# Minibinder substitutions against UPF0102 protein BMAGN_0549

The target is UPF0102 protein BMAGN_0549 from Bifidobacterium magnum.

Target sequence: MEAFSFWCTGGMSENIFQRATSATDICGTATIRIPLPDAPIVNHMPSRQLGAYGEQLAAQWLTYLGWSIEACNWYSQYGELDLVARRDARSLVFVEVKTRRSTQQGLPQEAVTATKQRHLRKAACLWLAEHGQRIRHTDIRFDVIAIRMVRDHAQLTHIEGAFPWR

Starting binder sequence: MIDLYESSPTKFLEYIEDTTKDPEIKERAAKLRKEVSGDMDHKFGIVLFVLDGSMSDEEIINILEKLIGKKKKDKLNEFIDLVFPE

In silico complex, binder last:
Amino acid sequence: MEAFSFWCTGGMSENIFQRATSATDICGTATIRIPLPDAPIVNHMPSRQLGAYGEQLAAQWLTYLGWSIEACNWYSQYGELDLVARRDARSLVFVEVKTRRSTQQGLPQEAVTATKQRHLRKAACLWLAEHGQRIRHTDIRFDVIAIRMVRDHAQLTHIEGAFPWR
Amino acid sequence: MIDLYESSPTKFLEYIEDTTKDPEIKERAAKLRKEVSGDMDHKFGIVLFVLDGSMSDEEIINILEKLIGKKKKDKLNEFIDLVFPE
Repeated sequence: MEAFSFWCTGGMSENIFQRATSATDICGTATIRIPLPDAPIVNHMPSRQLGAYGEQLAAQWLTYLGWSIEACNWYSQYGELDLVARRDARSLVFVEVKTRRSTQQGLPQEAVTATKQRHLRKAACLWLAEHGQRIRHTDIRFDVIAIRMVRDHAQLTHIEGAFPWR
Repeated sequence: MIDLYESSPTKFLEYIEDTTKDPEIKERAAKLRKEVSGDMDHKFGIVLFVLDGSMSDEEIINILEKLIGKKKKDKLNEFIDLVFPE
């Protein structure tokens, strides 16, 4: 049991999250700054690797907040689910992670296109059909975690209920 | 707390049958309820549950009617595709 947790929850990730600072933007959306000791490496990653890094950072952040990660990078015929997580015993959340570098102007794109929303809805239904019988929930939603990589930290914005089921 | 496993198309169709004011919808729901029993399980109920309130009675009935007679292997994927067509 502990051996499997070791690879997913390394102690160094908790240290960076303990130093995170929080704010709320003018729209009421929570935004946090997470220090990145490996920022020089992250700032030079190819875009595909940056996305995977952002997904791992989001999963570790949610775990730090006490969420349970049910699945990461779950593949289906409809596409990939980045994260399937439980906030608590009553909430199951499908989280799409969007990661961008600070050299891009403005905030990371938080919107999920209509086509992507449709694919995520289909993939989520399939995940629930295959795994949902072990989970007791009354609230099932889609969230977006948008991550902007800045020179020595990540800015993480968590959009709860980012889009509906239809 | 309701388990997603306990949801079923039969439960949704029973509600439609009991509450609709349209006699044609009532008859279609009753017929369909008999045809989906034992053939469409909790997996289909999960999909209907997440859509609660976003589909009309007739939409639910139309989709389930299109699935009658299809092979079990393909029904769930076809159902998902019918619910999210675009």

All structures and binding outcomes described here come from computation, not measurement.

## L4E

The first mutant puts glutamate in place of binder Leu4, a loop residue that only brushes the target's Leu128, Gly132, Ile135, His137 and Ile140. It is predicted to bind about as tightly as the starting sequence, which remains the working design. Glu4 rests against target Arg136 and binder Phe49 meets target Ile135, while binder Ser54 and Met55 leave target Arg166. The gains and losses may cancel.

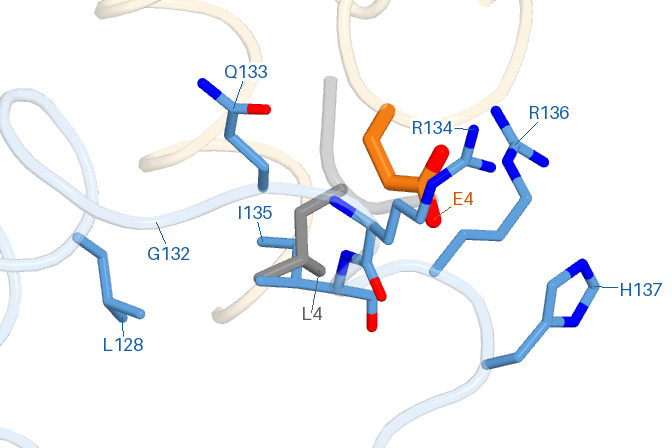
L4E, with the old side chain in gray, the new one in orange, and target residues including Ile135, Arg136 and His137 in blue. Only one of the repeated predictions is pictured each time, with dashes for its possible hydrogen bonds; the text goes by what most predictions agree on, which may be fewer bonds.

## N77D

Asn77, in binder helix 5, hydrogen bonds to target Gln77 and makes a backbone hydrogen bond with target Tyr78. With aspartate here, the binder is predicted to bind much more weakly, and the substitution is dropped. The mutant has no reliable placement on the target. Since the shape hardly changes, a likely cause is the cost of partly burying a charge.

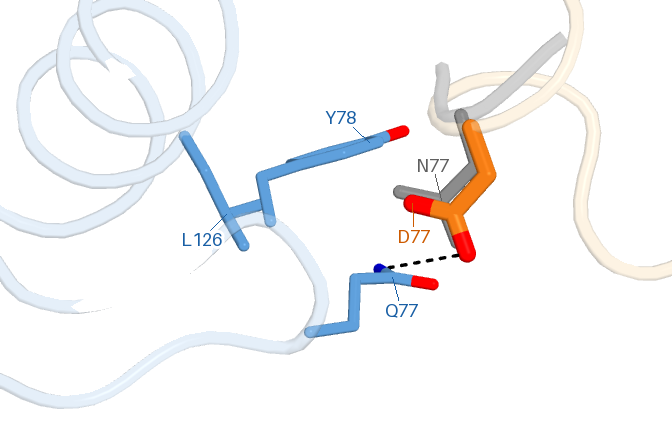
N77D beside target Gln77, Tyr78 and Leu126.

## L51E

This mutant has glutamate instead of Leu51, which lies in binder helix 3 against target Arg166. It is predicted to bind far more weakly, so leucine stays. Although glutamate could in principle pair with arginine, no dependable bound structure emerges. The position probably needs a nonpolar side chain.

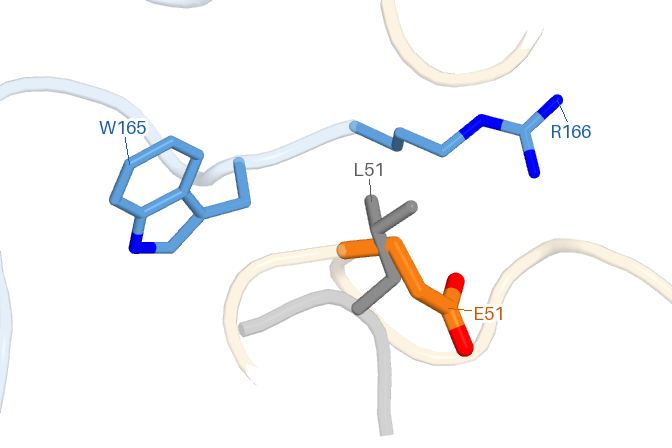
L51E laid onto the working design's pose, with target Trp165 and Arg166.

## F84G

Glycine replaces Phe84, a binder loop residue that lies against target Arg121, Lys122, Cys125 and Arg166 and has a backbone hydrogen bond with Lys122. Predicted binding is much weaker, and the working design is unchanged. The mutant's contacts cannot be assigned with confidence. Removing the ring presumably uncovers a broad patch of the target, and glycine may also loosen the loop.

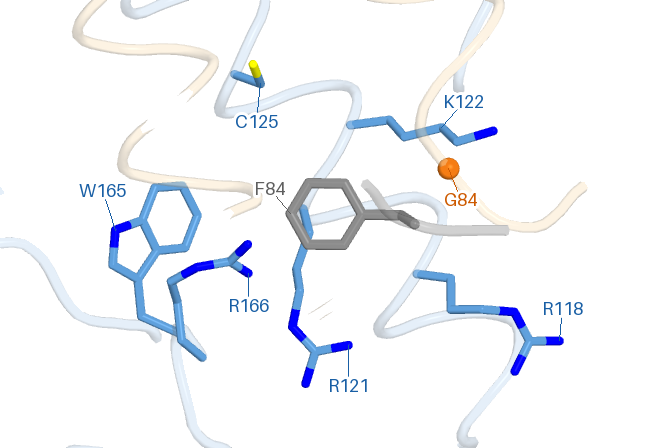
F84G among target Arg121, Lys122, Cys125 and Arg166.

## V50H

In binder helix 3, Val50 touches target Trp165. A histidine mutant is predicted to bind about equally well and is not carried forward. His50 reaches target Leu128, His137, Asp139, Ile140 and Trp165, with a hydrogen bond to His137 and a backbone one with Trp165. Binder Tyr5 and Ile46 also gain contacts, but binder Asp3 loses its salt bridge to target Arg136. The cost of burying a polar ring may offset the added contacts.

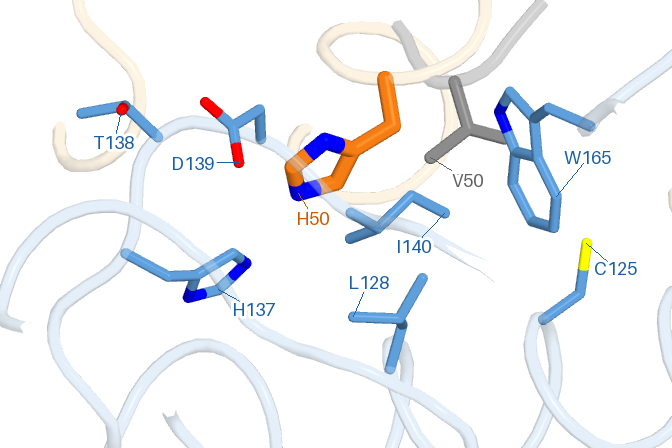
V50H with target Leu128, His137, Asp139, Ile140 and Trp165.

## I2L

Binder loop residue Ile2, which grazes target His137, becomes leucine. Predicted binding is essentially unchanged, and isoleucine is retained. Leu2 makes no lasting contact with the target, so there seems to be little at stake in the choice between these isomers.

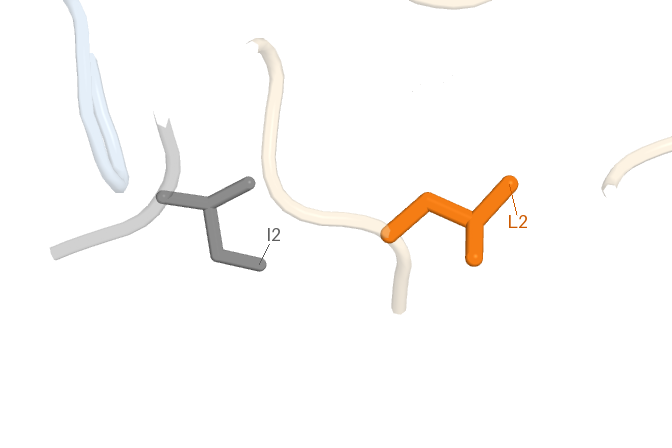
I2L, with the earlier binder laid onto the new pose and no target residue near enough to draw.

## F49I

Isoleucine takes the place of Phe49, a residue of binder helix 3 in marginal contact with target Ile140. The mutant is predicted to bind neither more tightly nor more weakly and is set aside. Ile49 has no persistent target partner, and the salt bridge from binder Asp3 to target Arg136 disappears. Neither the ring nor that bridge appears essential.

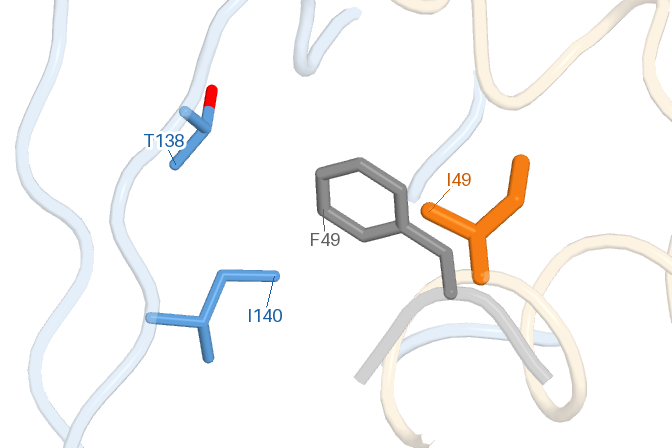
F49I near target Thr138 and Ile140.

## F84K

Here lysine replaces binder Phe84, the residue covering target Arg121, Lys122, Cys125 and Arg166. The result is predicted to bind much more weakly, so phenylalanine stays. No well-defined complex is obtained. These basic target residues probably repel lysine, but uncharged glycine also fares badly, which points to loss of the ring as the shared cause.

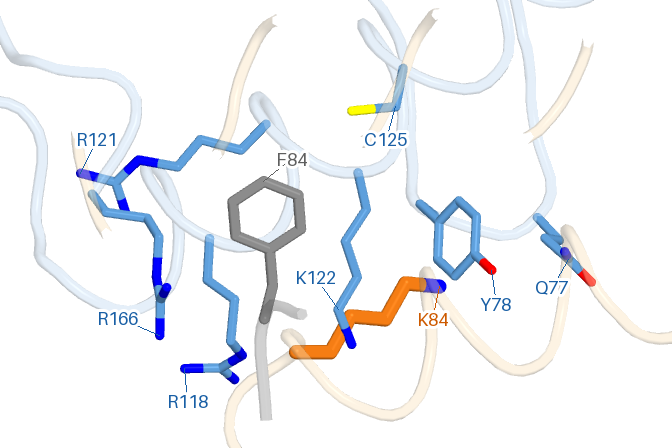
F84K laid onto the working design's pose, with target Arg118, Arg121, Lys122, Cys125 and Arg166.

## D3Y

Asp3, in the binder's N-terminal loop, lies along target Arg136 and forms a salt bridge with it. Changing it to tyrosine leaves predicted binding about level, and the working design keeps aspartate. Tyr3 still rests on the arginine, without the charge pair. Contact alone may be enough here.

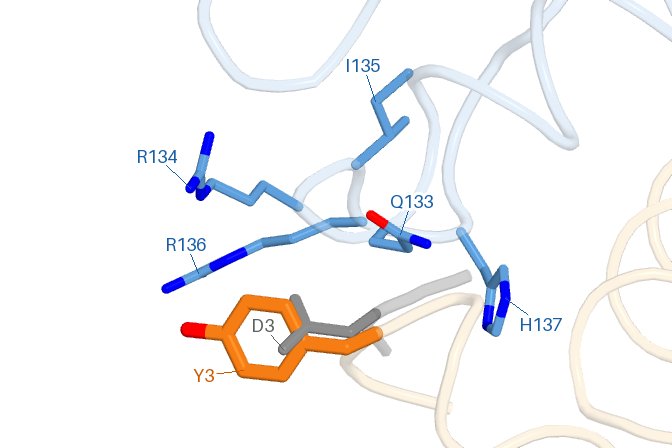
D3Y alongside the target segment from Gln133 to His137.

## K43F

Phenylalanine is substituted for Lys43 of binder helix 3, which sits against target Ala129. This mutant is predicted to bind far more weakly and is discarded. Its position on the target is uncertain, so contacts offer no explanation. A rigid ring may not fit where a slender, flexible lysine does.

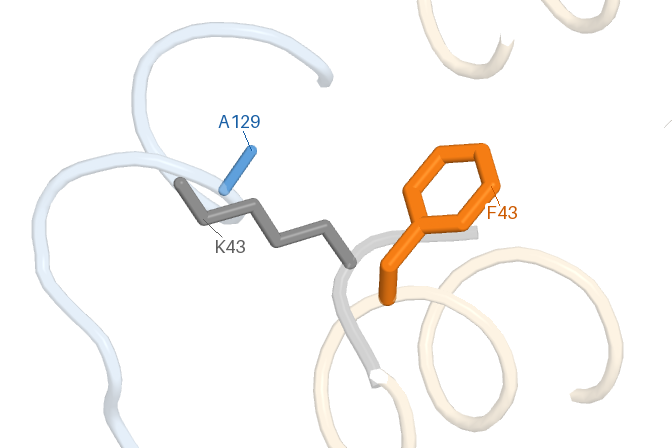
K43F next to target Ala129.

## V83G

Val83, in binder helix 5, makes only slight contact with target Arg166. When it becomes glycine, the binder is predicted to bind much more weakly, and the change is rejected. No trustworthy bound arrangement is found. So small a contact hardly explains the loss; more likely, glycine destabilizes the helix or the binder's own packing beside Phe84.

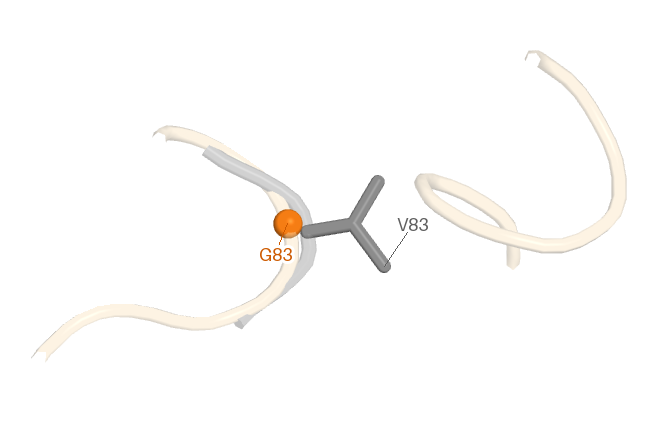
V83G, with no target residue close enough to show.

## Y5W

Binder Tyr5, a loop residue resting on target Gln133, is exchanged for tryptophan. The two versions are predicted to bind similarly, so tyrosine remains. Trp5 touches the same glutamine, suggesting that the larger ring finds no useful extra surface.

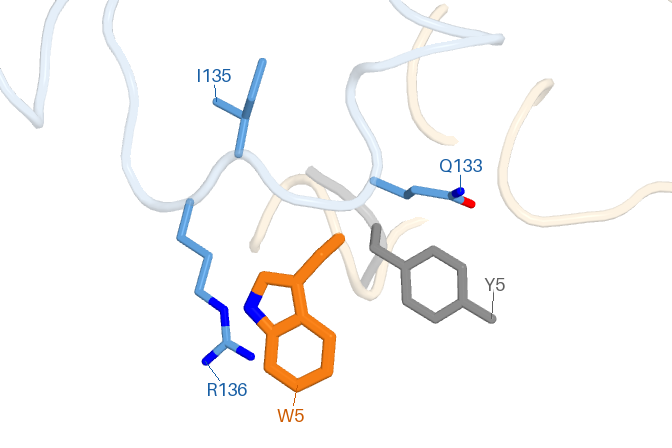
Y5W with target Gln133, Ile135 and Arg136.

## L51I

Binder Leu51, the helix 3 neighbor of target Arg166, now becomes isoleucine. The mutant is predicted to bind more tightly and becomes the working design. Ile51 keeps the arginine contact, binder Phe49 settles against target Ile140, and binder Val83 gains a backbone hydrogen bond with target Arg166. Unlike glutamate, isoleucine preserves the nonpolar character, and its different branching may seat the surrounding residues better.

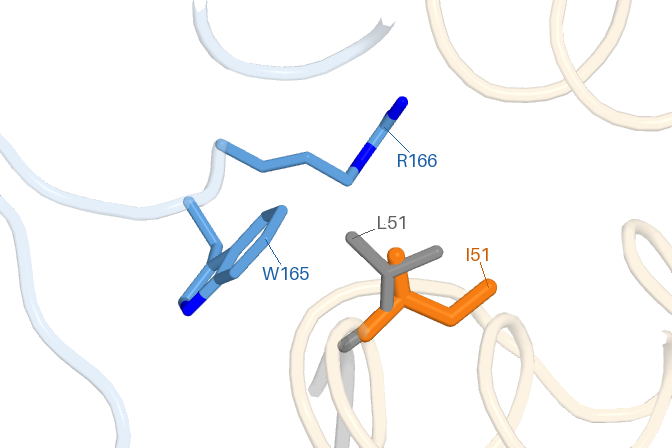
L51I beside target Trp165 and Arg166.

## N77L

Leucine replaces binder Asn77, which in the current working design has a backbone hydrogen bond with target Tyr78. Predicted binding stays about the same, and the substitution is not adopted. Leu77 preserves that bond and lies against target Gln77, Tyr78 and Leu126. Tolerance of leucine suggests that aspartate suffers from its charge rather than from loss of the amide.

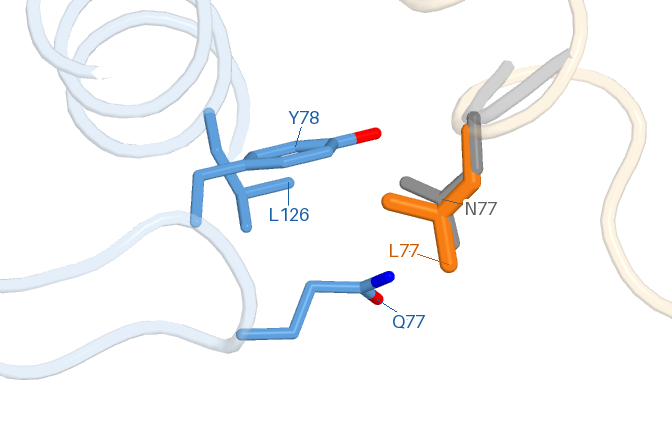
N77L with target Gln77, Tyr78 and Leu126.

## V83L

Binder Val83, now making a backbone hydrogen bond with target Arg166, is changed to leucine. This version is predicted to bind more tightly, so V83L joins L51I in the working design. Leu83 only skims the arginine, and binder Phe49 and Ile51 lose their respective contacts with target Ile140 and Arg166.

The gains are at the binder's N-terminus: Met1 meets target Asp139, Ile2 forms a backbone-to-backbone hydrogen bond with target Thr138, and Tyr5 reaches target Arg136. Leucine favors helices more than valine and far more than glycine, so it may act indirectly by supporting the binder's structure.

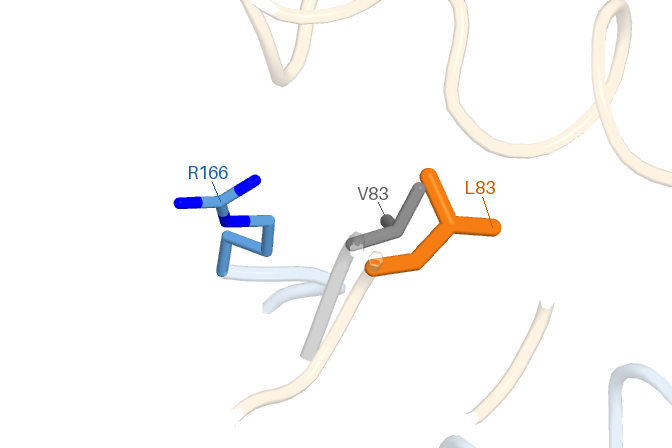
V83L near target Arg166.

## V47I

Val47 of binder helix 3 contacts target Cys125. With isoleucine there, the binder is predicted to bind more tightly, and the substitution is carried forward. Ile47 spans both Cys125 and Ala129 on the target helix. Its extra carbon probably fills a small gap.

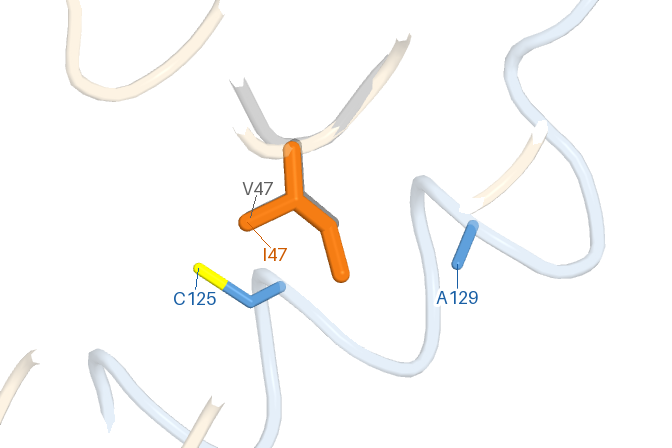
V47I facing target Cys125 and Ala129.

## I47F

Phenylalanine replaces binder Ile47, which touches target Cys125 and Ala129. The mutant is predicted to bind much more weakly, so isoleucine stays. Phe47 holds no consistent target contact. Binder Phe49 meets target Ile140 and binder Leu76 meets target Ala129, but binder Met1 and Ile2 lose their backbone hydrogen bonds with target Asp139 and Thr138. The ring is probably too large for a space that suits isoleucine, and shifts the binder.

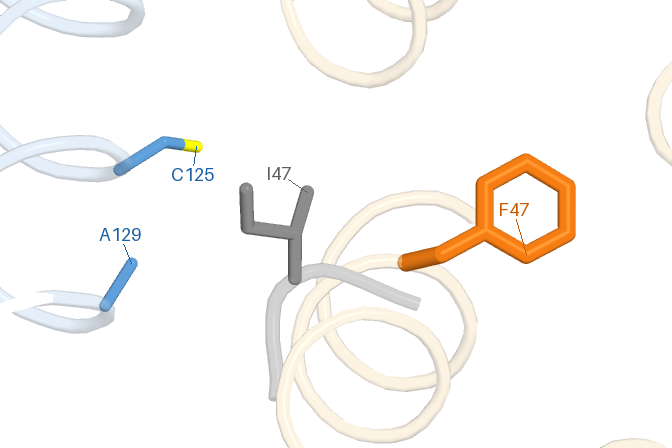
I47F with target Cys125 and Ala129.

## L4I

Binder Leu4 now rests on target Ile135, and their backbones share a hydrogen bond. An isoleucine mutant is predicted to bind more weakly and is not kept. Ile4 touches target Gln133 and Ile135 but lacks that bond, and binder Met1 loses its contacts with target Arg90 and Thr138 and its backbone hydrogen bond with target Asp139. Branching next to the backbone may disturb the pairing of the two chains. Glutamate, tolerated in the starting design, has no such branch.

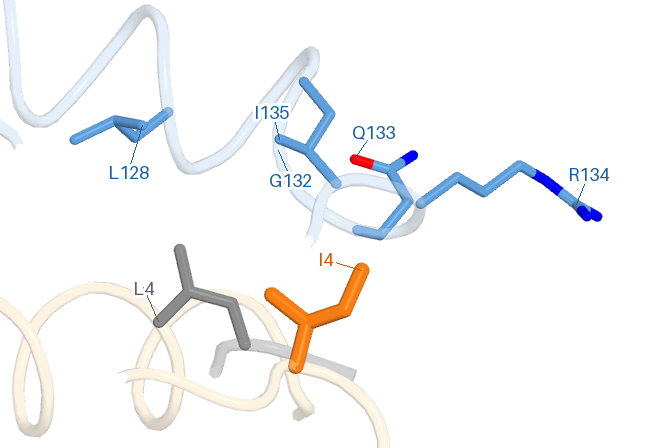
L4I near target Leu128, Gln133 and Ile135.

## The final design: V47I, L51I and V83L

The best design overall combines V47I, L51I and V83L. It is predicted to bind much more tightly than the starting binder, and its interface is modelled with confidence.

Final binder sequence: MIDLYESSPTKFLEYIEDTTKDPEIKERAAKLRKEVSGDMDHKFGIILFVIDGSMSDEEIINILEKLIGKKKKDKLNEFIDLLFPE

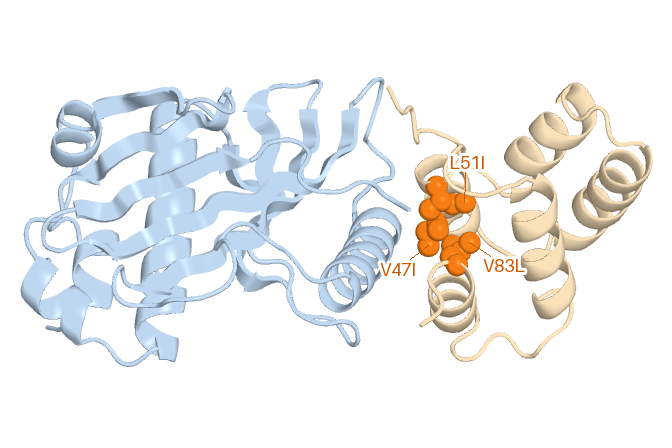
The whole final complex, with the target in pale blue, the binder in pale orange, and the V47I, L51I and V83L side chains as orange spheres.

## What this target wants from a binder

The predictions favor closely fitted nonpolar side chains against the target's helical surface around Cys125, Leu126, Leu128 and Ala129. Binder Ile46, Ile47, Val50 and Ile80 cover this surface, and position 47 does best with isoleucine. Binder Phe84 appears to need its ring, which in the final design lies against target Arg118, Arg121, Lys122, Cys125 and Trp165. Isoleucine at binder position 51 and leucine at 83 are favored despite little direct contact, probably as structural support.

Polar contacts border this core. Binder Lys43, Asp81 and Glu86 form salt bridges with target Glu130, Lys122 and Arg118, respectively, though no mutant isolates their value. The binder's N-terminal loop makes backbone hydrogen bonds along the target stretch from Ile135 to Asp139, and the predictions favor preserving them, with leucine rather than isoleucine at binder position 4. The substitutions tried at binder positions 2, 3, 5, 49 and 50 make little difference in the starting design, and position 77 accepts either asparagine or leucine.

In the binder, the predictions argue against negative charge at 51 or 77, lysine at 84, glycine at 83 or 84, and phenylalanine at 43 or 47. Every predicted gain comes from a small exchange of one aliphatic side chain for another.